A leucine on one helix of the target, the PD-(D/E)XK endonuclease-like domain-containing protein from Elstera litoralis, lies beside the open edge of a β-strand. A 64-residue minibinder pairs its third strand with that edge and lays its first two strands against the leucine. All structures and outcomes described here are computed, and none has been measured.

Target sequence: MALWREAETVLTHPDLAPLFGADARAEVPLVGRVGDVIVSGQVDRLWVGPNEVLLADFKTNRPPPLREGGVSRAYRQQMALYRAVLSQLYLDKPVRCWLIWTDGARIMPLSEALLDDPGLLSLTLSAQTAEQR

Starting binder sequence: MRVRVLRREENKVFLEYRREDGRLGLVLYQLPPGRKATVEEAVEFLREVMGLDPDEVEVVEEEQ

Predicted structure:
């Protein structure tokens, strides 16, 4: 299986070094209740730096999408949820979200515009309040 | 499992939990604005989600 070669490429990628250092946490469970909705996930890598929080998830899709607009709704919802929760914890610094596609070790930062789209969290908002009033 | 309160606001409680295997996790317990969220409620939410008995969770309130 070629996945081990891809993992090695990712682990040695110079732009990813902070995510694999001693100050980063791996496989961080994130559990939340937002109103009546229970959310659950696991952040693959979480690094809380002095000026930013970086969260990253690794995906094995082949081929990976070319740009953030091609990222599946499920992945976008997952990352938007993680960002929304962590931004409420870390008020002093931006929370940045990366998808890392193991096919080619491709780093895809996700824009705030993509992740702040209220449609991505609409299921959660619908369960708590009348949506779109 | 040890639980530490990271942050609280009127309607929100953030917890950090550490299992005996050293794994850390994060919890957000959030009620609608105007509703008061308590640490006890947030801890009970975590316990229920994790399937833990009350004696398996210890709350540590003070940071060093």
């Amino acid at each position: 299986m070629a996945l081990w070669r891809e993992a090695e490429t990712v682990l040695t990628h110079p732009d990813l070094a902070p995510l694999f250092g001693a100050d980063a946490r791996a496989e961080v469970p994130l559990v939340g209740r937002v109103g009546d909705v229970i959310v659950s996930g696991q952040v693959d890598r979480l690094w809380v730096g002095p000026n930013e929080v970086l969260l990253a998830d690794f995906k094995t899709n082949r081929p990976p999408p070319l740009r953030e607009g091609g990222v599946s709704r499920a992945y976008r919802q997952q990352m938007a949820l993680y960002r929304a929760v962590l931004s409420q914890l870390y008020l002093d610094k931006p929370v940045r979200c990366w998808l890392i596609w193991t096919d080619g070790a491709r780093i895809m930062p996700l824009s705030e515009a993509l992740l702040d789209d209220p449609g991505l969290l609409s299921l959660t908002l619908s369960a708590q309040t009348a949506e779109q009033r | 499992m040890r639980v530490r309160v990271l942050r609280r606001e009127e309607n929100k409680v953030f917890l950090e939990y550490r299992r005996e295997d050293g794994r850390l996790g994060l919890v957000l317990y959030q009620l609608p604005p105007g509703r008061k969220a308590t640490v006890e409620e947030a801890v009970e939410f975590l316990r229920e989600v994790m399937g833990l008995d009350p004696d398996e969770v210890e709350v540590v309130e003070e940071e060093q």

Each design alters the working design, meaning the best so far, and its changes carry forward only if they improve on it.

## Design 1: Glu16Asn and Leu26Thr

Binder Glu16, on the second strand, forms a salt bridge with target Arg25. Leu26, on the third, touches target Val28 and makes backbone hydrogen bonds with Pro29 and Val31. Following Glu16Asn and Leu26Thr, the binder is predicted to bind far more weakly. No reliable bound structure emerges. The lost charge, the smaller nonpolar surface or both could be responsible.

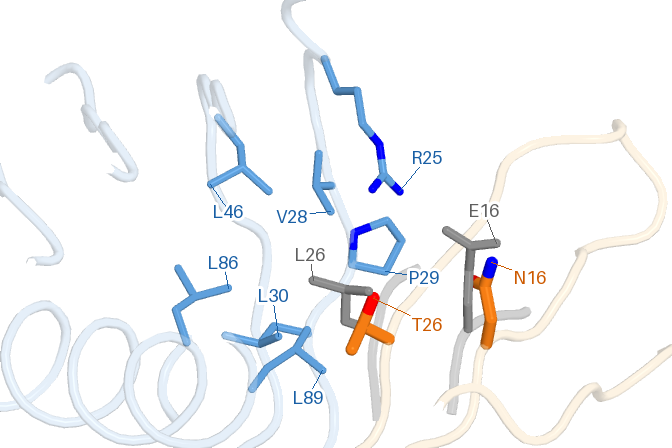
Leu26Thr and Glu16Asn, with old side chains gray, new ones orange and target residues, including Arg25, Val28 and Leu89, blue. The close-ups each come from a single predicted structure, whose polar contacts are dashed; the description keeps to bonds found in a majority of the models.

## Design 2: Gln30Glu

Binder Gln30 pairs its backbone with target Arg33 and Gly35, touches Val34 and hydrogen-bonds to Gln88. For predicted binding, Gln30Glu is essentially inconsequential. The similarly shaped glutamate keeps everything except the bond to Gln88, which suggests that this bond contributes little.

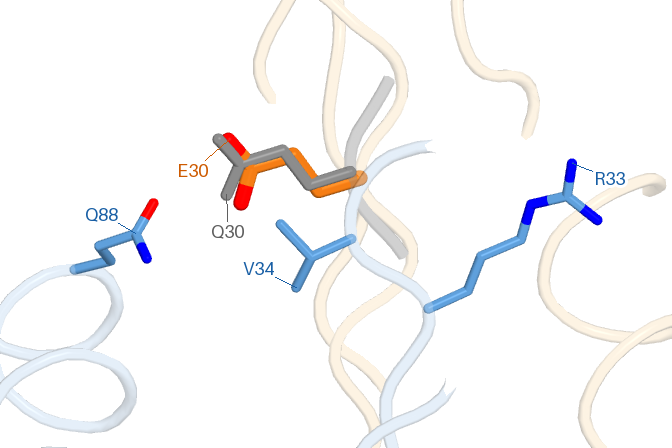
Gln30Glu beside target Arg33, Val34 and Gln88.

## Design 3: Arg23Leu

Arg23, early in the binder's third strand, forms a salt bridge with target Glu27. In terms of modelled binding, Arg23Leu is neither a clear gain nor a clear loss. Leucine gives up the bridge and only grazes target Ala26. Water competes well for charged groups, which may be why the pair seems dispensable.

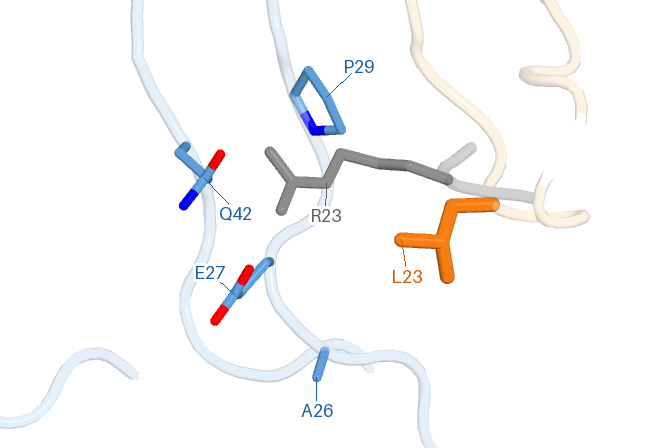
Arg23Leu near target Ala26 and Glu27.

## Design 4: Leu24Thr and Leu26Ile

On the same strand, binder Leu24 rests against target Arg25, and Leu26 against Val28. Combining Leu24Thr with Leu26Ile yields a binder expected to grip the target far more firmly, and it becomes the working design.

Thr24 hydrogen-bonds to Arg25. Ile26 keeps the leucine's contacts and also reaches Leu89, the leucine on the target's helix. Both new residues branch at the β-carbon, a shape that favors strands, so they may steady the pairing as well. Their separate contributions are unknown.

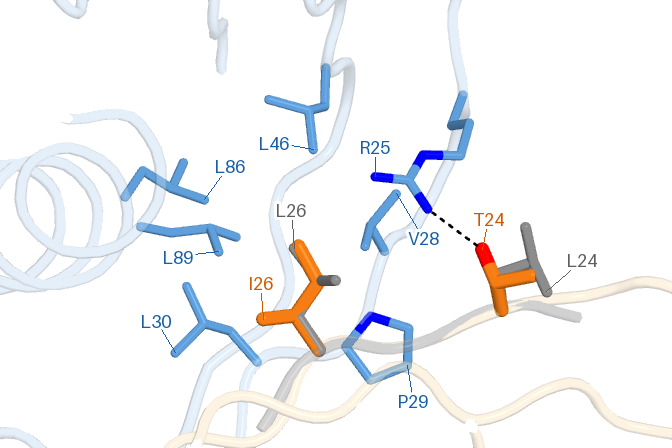
Leu26Ile and Leu24Thr with target Arg25, Val28 and Leu89.

## Design 5: Ile26Gln

Binder Ile26 now sits against target Val28 and Leu89. If Ile26Gln is tested, it is predicted to come out far behind the working design. The binder can no longer be placed with confidence. A likely reason is that the amide must shed water among nonpolar side chains that offer no hydrogen bonds in return.

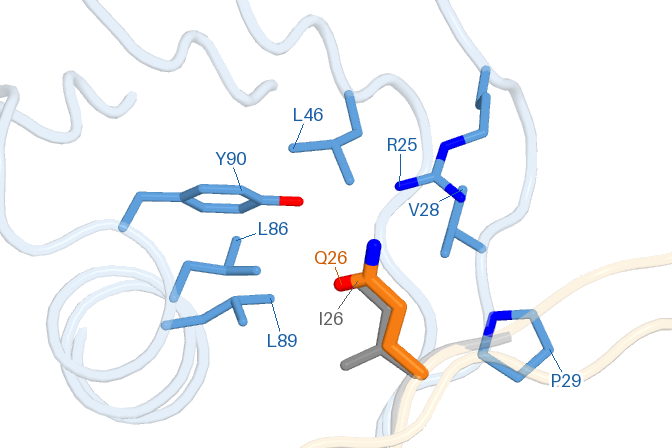
Ile26Gln, overlaid on the earlier design's pose, near target Val28, Leu86 and Leu89.

## Design 6: Val27Phe and Leu28Phe

Binder Val27 only brushes target Val31, while Leu28 pairs its backbone with Val31 and Arg33 and touches Val85. Following Val27Phe and Leu28Phe, the binder is computed to bind more weakly.

Yet Phe27 meets target Val31 and Gly32, and Phe28 spreads across those residues and Leu30, Val34, Val39 and Val85. These broader contacts do not explain the loss, although one of the rings may fit only with strain.

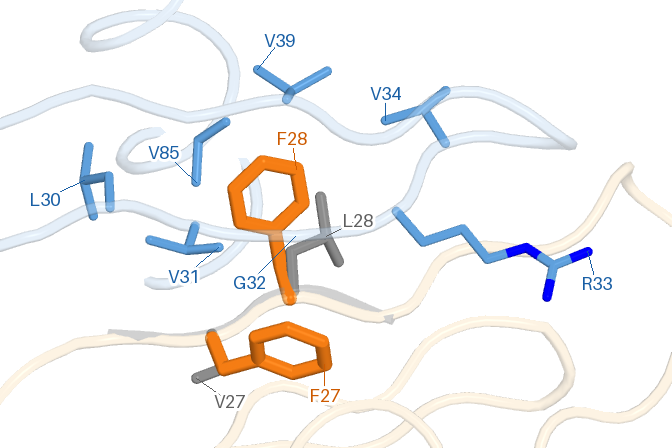
Leu28Phe and Val27Phe among target Leu30, Val31, Val34 and Val85.

## Design 7: Ile26His and Val39Ala

Binder Ile26 contacts target Val28 and Leu89, whereas Val39, in the binder's helix, has no lasting contact with the target. For predicted binding, Ile26His with Val39Ala is very harmful. No dependable complex results. A polar ring in a nonpolar site is the likelier cause, but the alanine could also loosen the binder's fold.

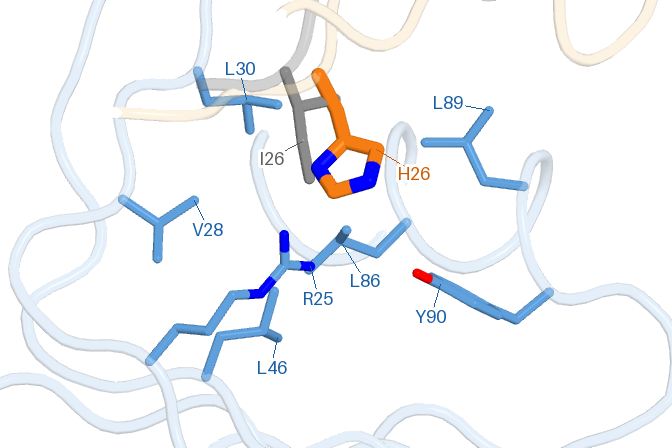
Ile26His near target Val28, Leu30 and Leu89.

## Design 8: Leu28Trp and Tyr29Trp

The side chain of binder Leu28 touches target Val85, and its neighbor Tyr29 lies against target Arg33. In terms of computed binding, Leu28Trp with Tyr29Trp is an improvement over the working design, and both changes are kept.

Trp28 preserves the backbone pairing and reaches target Val34, Leu81, Val85 and Leu125. Trp29 stays on Arg33, while binder Phe45 loses touch with target Ile38. Trp28 plausibly fills the nonpolar space between the target's strand and helix, though the gain cannot be assigned to either tryptophan alone.

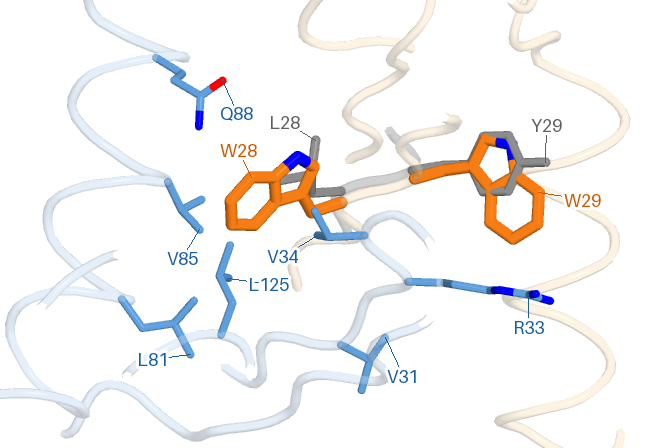
Leu28Trp and Tyr29Trp with target Arg33, Val34, Leu81, Val85 and Leu125.

## Design 9: Arg7Gln and Phe14Leu

Arg7, on the binder's first strand, now hydrogen-bonds to the backbone of target Gln88 and touches Leu91. Phe14, on the second, covers Gln88 and Leu89. Making Arg7Gln and Phe14Leu yields a binder predicted to grip far less firmly. Its position on the target becomes uncertain, perhaps because the smaller side chains cover the end of the helix poorly.

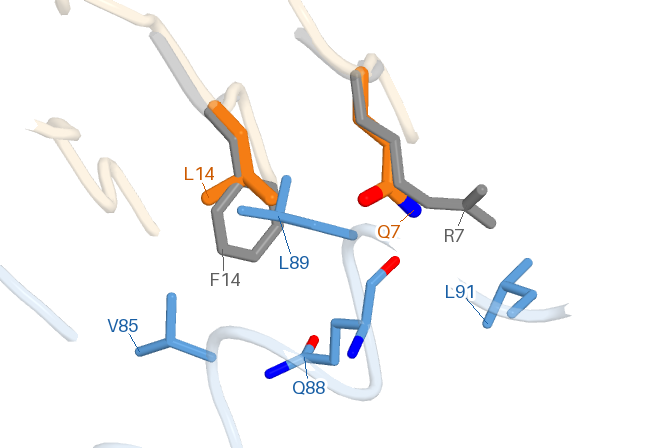
Arg7Gln and Phe14Leu, overlaid on the earlier design's pose, beside target Gln88, Leu89 and Leu91.

## Design 10: Arg7Glu and Tyr17Thr

Binder Arg7 meets target Gln88 and Leu91, and Tyr17, on the second strand, just reaches target Pro29. If Arg7Glu and Tyr17Thr are tested together, they are expected to fall far behind the working design. No convincing bound arrangement is found. Glutamate may be repelled by the backbone oxygens at the helix end, or losing the tyrosine may unsettle the binder's sheet.

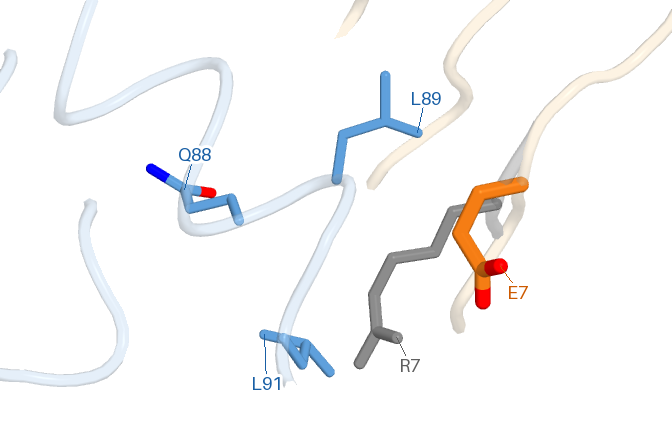
Arg7Glu near target Gln88, Leu89 and Leu91.

## Design 11: Gln30Lys and Val49Asp

Binder Gln30 pairs with the target strand and touches Val34, while Val49, in the binder's helix, skims target Val31. Following Gln30Lys and Val49Asp, modelled binding is far weaker.

Both new residues keep those contacts. Binder Phe45 trades target Arg33 for Ile38, and Ile26 gains target Leu30, shifts that hardly explain so large a loss. One possibility is the cost of placing aspartate's charge beside nonpolar Val31. Another is repulsion between the lysine and Arg33.

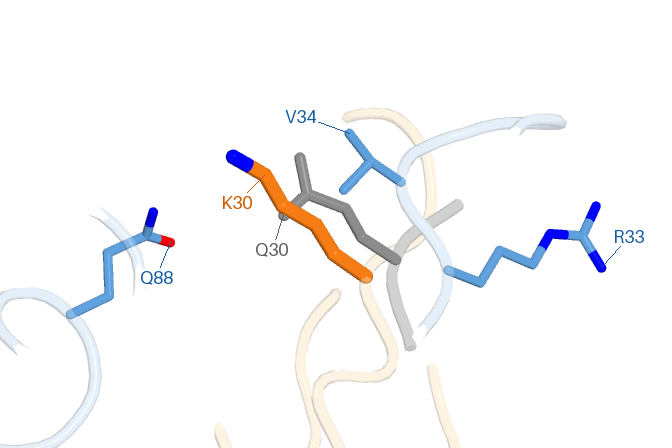
Gln30Lys beside target Arg33, Val34 and Gln88.

## Design 12: Arg7Met and Trp29Gln

Binder Arg7 contacts target Gln88 and Leu91, and Trp29 lies along target Arg33. For predicted binding, Arg7Met with Trp29Gln makes little difference, so neither is kept.

Met7 settles on target Leu89, and Gln29 scarcely reaches Arg33. Binder Ile26 trades target Leu89 for Leu30, Trp28 adds packing against Leu30 and Val31, and Phe14 leaves Gln88. Unless opposing effects cancel, neither the arginine's hydrogen bond nor a ring at position 29 seems essential.

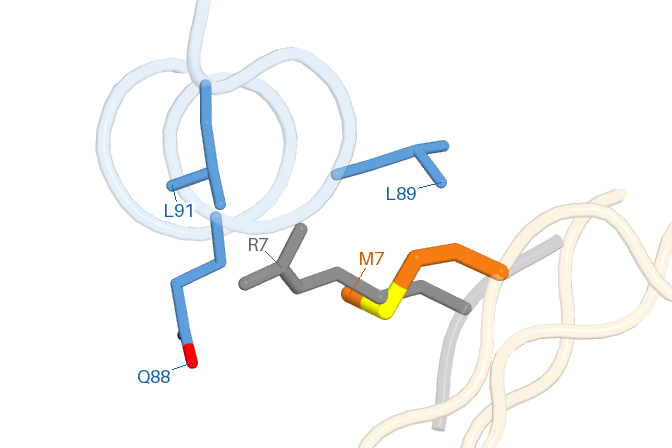
Arg7Met with target Gln88, Leu89 and Leu91.

## Design 13: Glu16Pro

Binder Glu16 still forms its salt bridge with target Arg25. In terms of predicted binding, Glu16Pro is a step forward, and it joins the working design.

Pro16 gives up the bridge and rests on target Leu89. Binder Arg8 takes over from Arg7 at target Gln88 and Leu91, Lys12 loses its hydrogen bond to Gln88, and Ile26 gains target Leu30. Proline often disrupts strands because it lacks a backbone NH, but here closer nonpolar packing around Leu89 appears to outweigh any such cost.

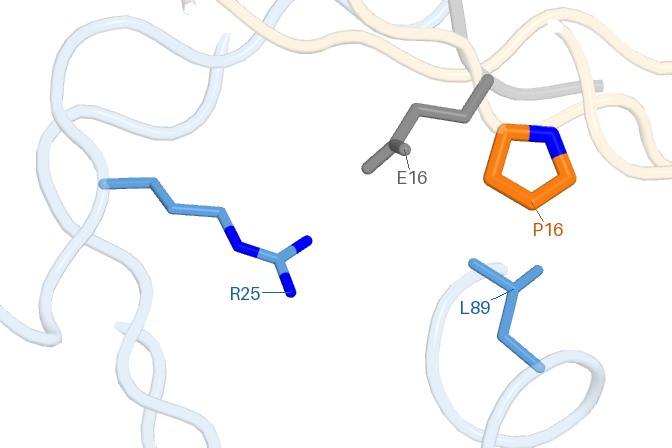
Glu16Pro with target Arg25 and Leu89.

## Design 14: Ile26His and Trp29Tyr

Binder Ile26 now nestles among target Leu30, Val85, Leu86 and Leu89, and Trp29 remains on Arg33. Pairing Ile26His with Trp29Tyr yields a binder computed to grip far less firmly.

His26 holds the backbone pairing but loses Val85 and Leu86, and binder Leu6 comes away from Leu89. Tyr29 still touches Arg33. Since earlier working designs carry that tyrosine, the polar histidine is the more probable cause.

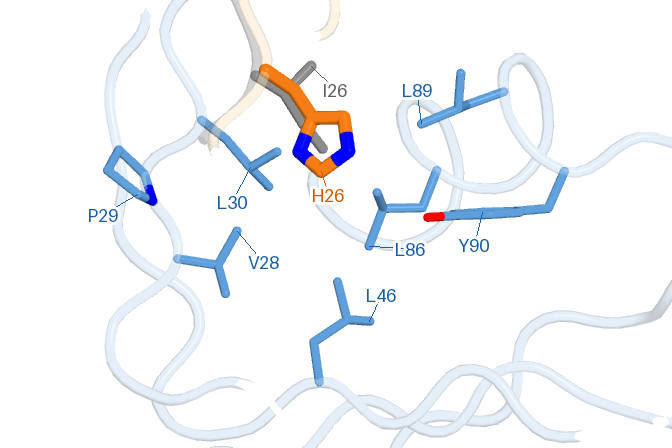
Ile26His among target Leu30, Leu86 and Leu89.

## Design 15: Glu9Thr and Ile26Trp

Glu9, in a binder loop, makes no persistent target contact, while Ile26 occupies the cluster around target Leu89. If Glu9Thr and Ile26Trp are tested, they are predicted to trail the working design by a wide margin. No trustworthy placement emerges. Tryptophan, though largely nonpolar, is probably too bulky here, but an effect of the loop change cannot be excluded.

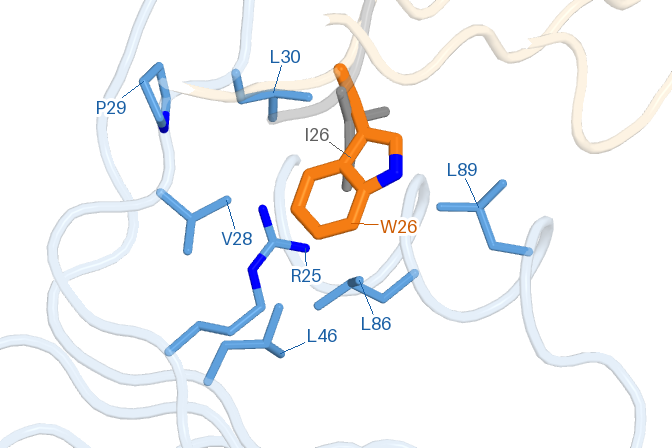
Ile26Trp near target Val28, Leu30, Leu86 and Leu89.

## Design 16: Gly25His and Phe45His

Gly25, on the binder's third strand, lightly touches target Val28 and Pro29. Phe45 extends from the binder's helix over target Val31, Gly32, Arg33 and Ile38. Following Gly25His and Phe45His, the binder is expected to bind far more weakly. The complex is too uncertain for its contacts to be read. His25 may crowd a space suited to glycine, and His45 may be too polar a cover for the target strand.

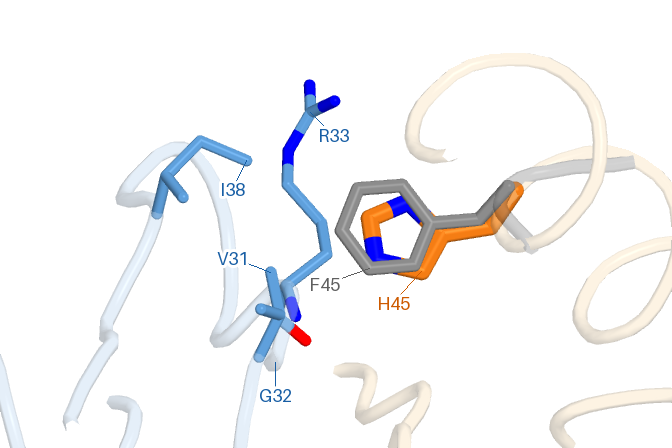
Phe45His, overlaid on the earlier design's pose, beside target Val31, Gly32, Arg33 and Ile38.

## Design 17: Val27Leu

Binder Val27 makes only glancing contact with target Val31. For modelled binding, Val27Leu is harmful. Leu27 presses more fully on Val31, but binder Ile26 loses target Leu86, and Trp28 loses its packing against Leu30 and Val31. A larger side chain here seems to displace its neighbors, and poor tolerance of bulk would also fit the result with phenylalanine in design 6.

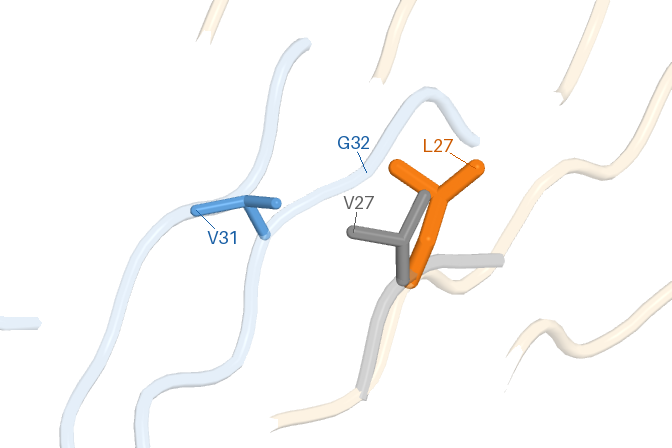
Val27Leu beside target Val31 and Gly32.

## The final design

The best binder is design 13, which carries Glu16Pro, Leu24Thr, Leu26Ile, Leu28Trp and Tyr29Trp. It is predicted to bind far better than the starting binder, and its interface is modelled with confidence.

Final binder sequence: MRVRVLRREENKVFLPYRREDGRTGIVWWQLPPGRKATVEEAVEFLREVMGLDPDEVEVVEEEQ

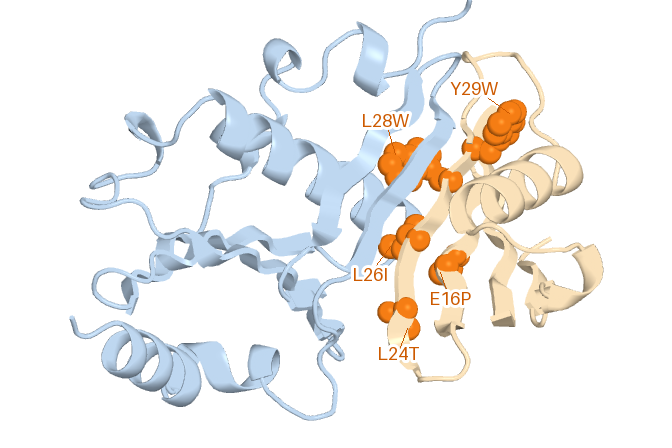
The whole final complex, with the target pale blue, the binder pale orange and side chains that differ from the start as orange spheres.

The predictions favor a binder strand whose positions 26, 28 and 30 pair with the backbone of target Pro29, Val31, Arg33 and Gly35. Position 26 does best with a medium-sized aliphatic residue, here isoleucine, set among target Leu30, Val85, Leu86 and Leu89. Position 28 has room for tryptophan between the target's strand and helix, while position 27 does best as a compact valine.

Around this core, binder Leu6, Phe14 and Pro16 enclose target Leu89, and binder Phe45 and Val49 give target Val31 a nonpolar cover. At the edges, Thr24 meets target Arg25, and Arg8 bonds to the backbone at the end of the target helix. Binder positions 23 and 29 appear more forgiving, and neither starting salt bridge seems necessary.

The predictions argue most directly against a polar residue at position 26 and extra bulk at 27. Less certainly, because the changes come in pairs, they also disfavor a large ring at 25 or 26, an acid at 7 or 49, lysine at 30, and the loss of phenylalanine at 14 or 45.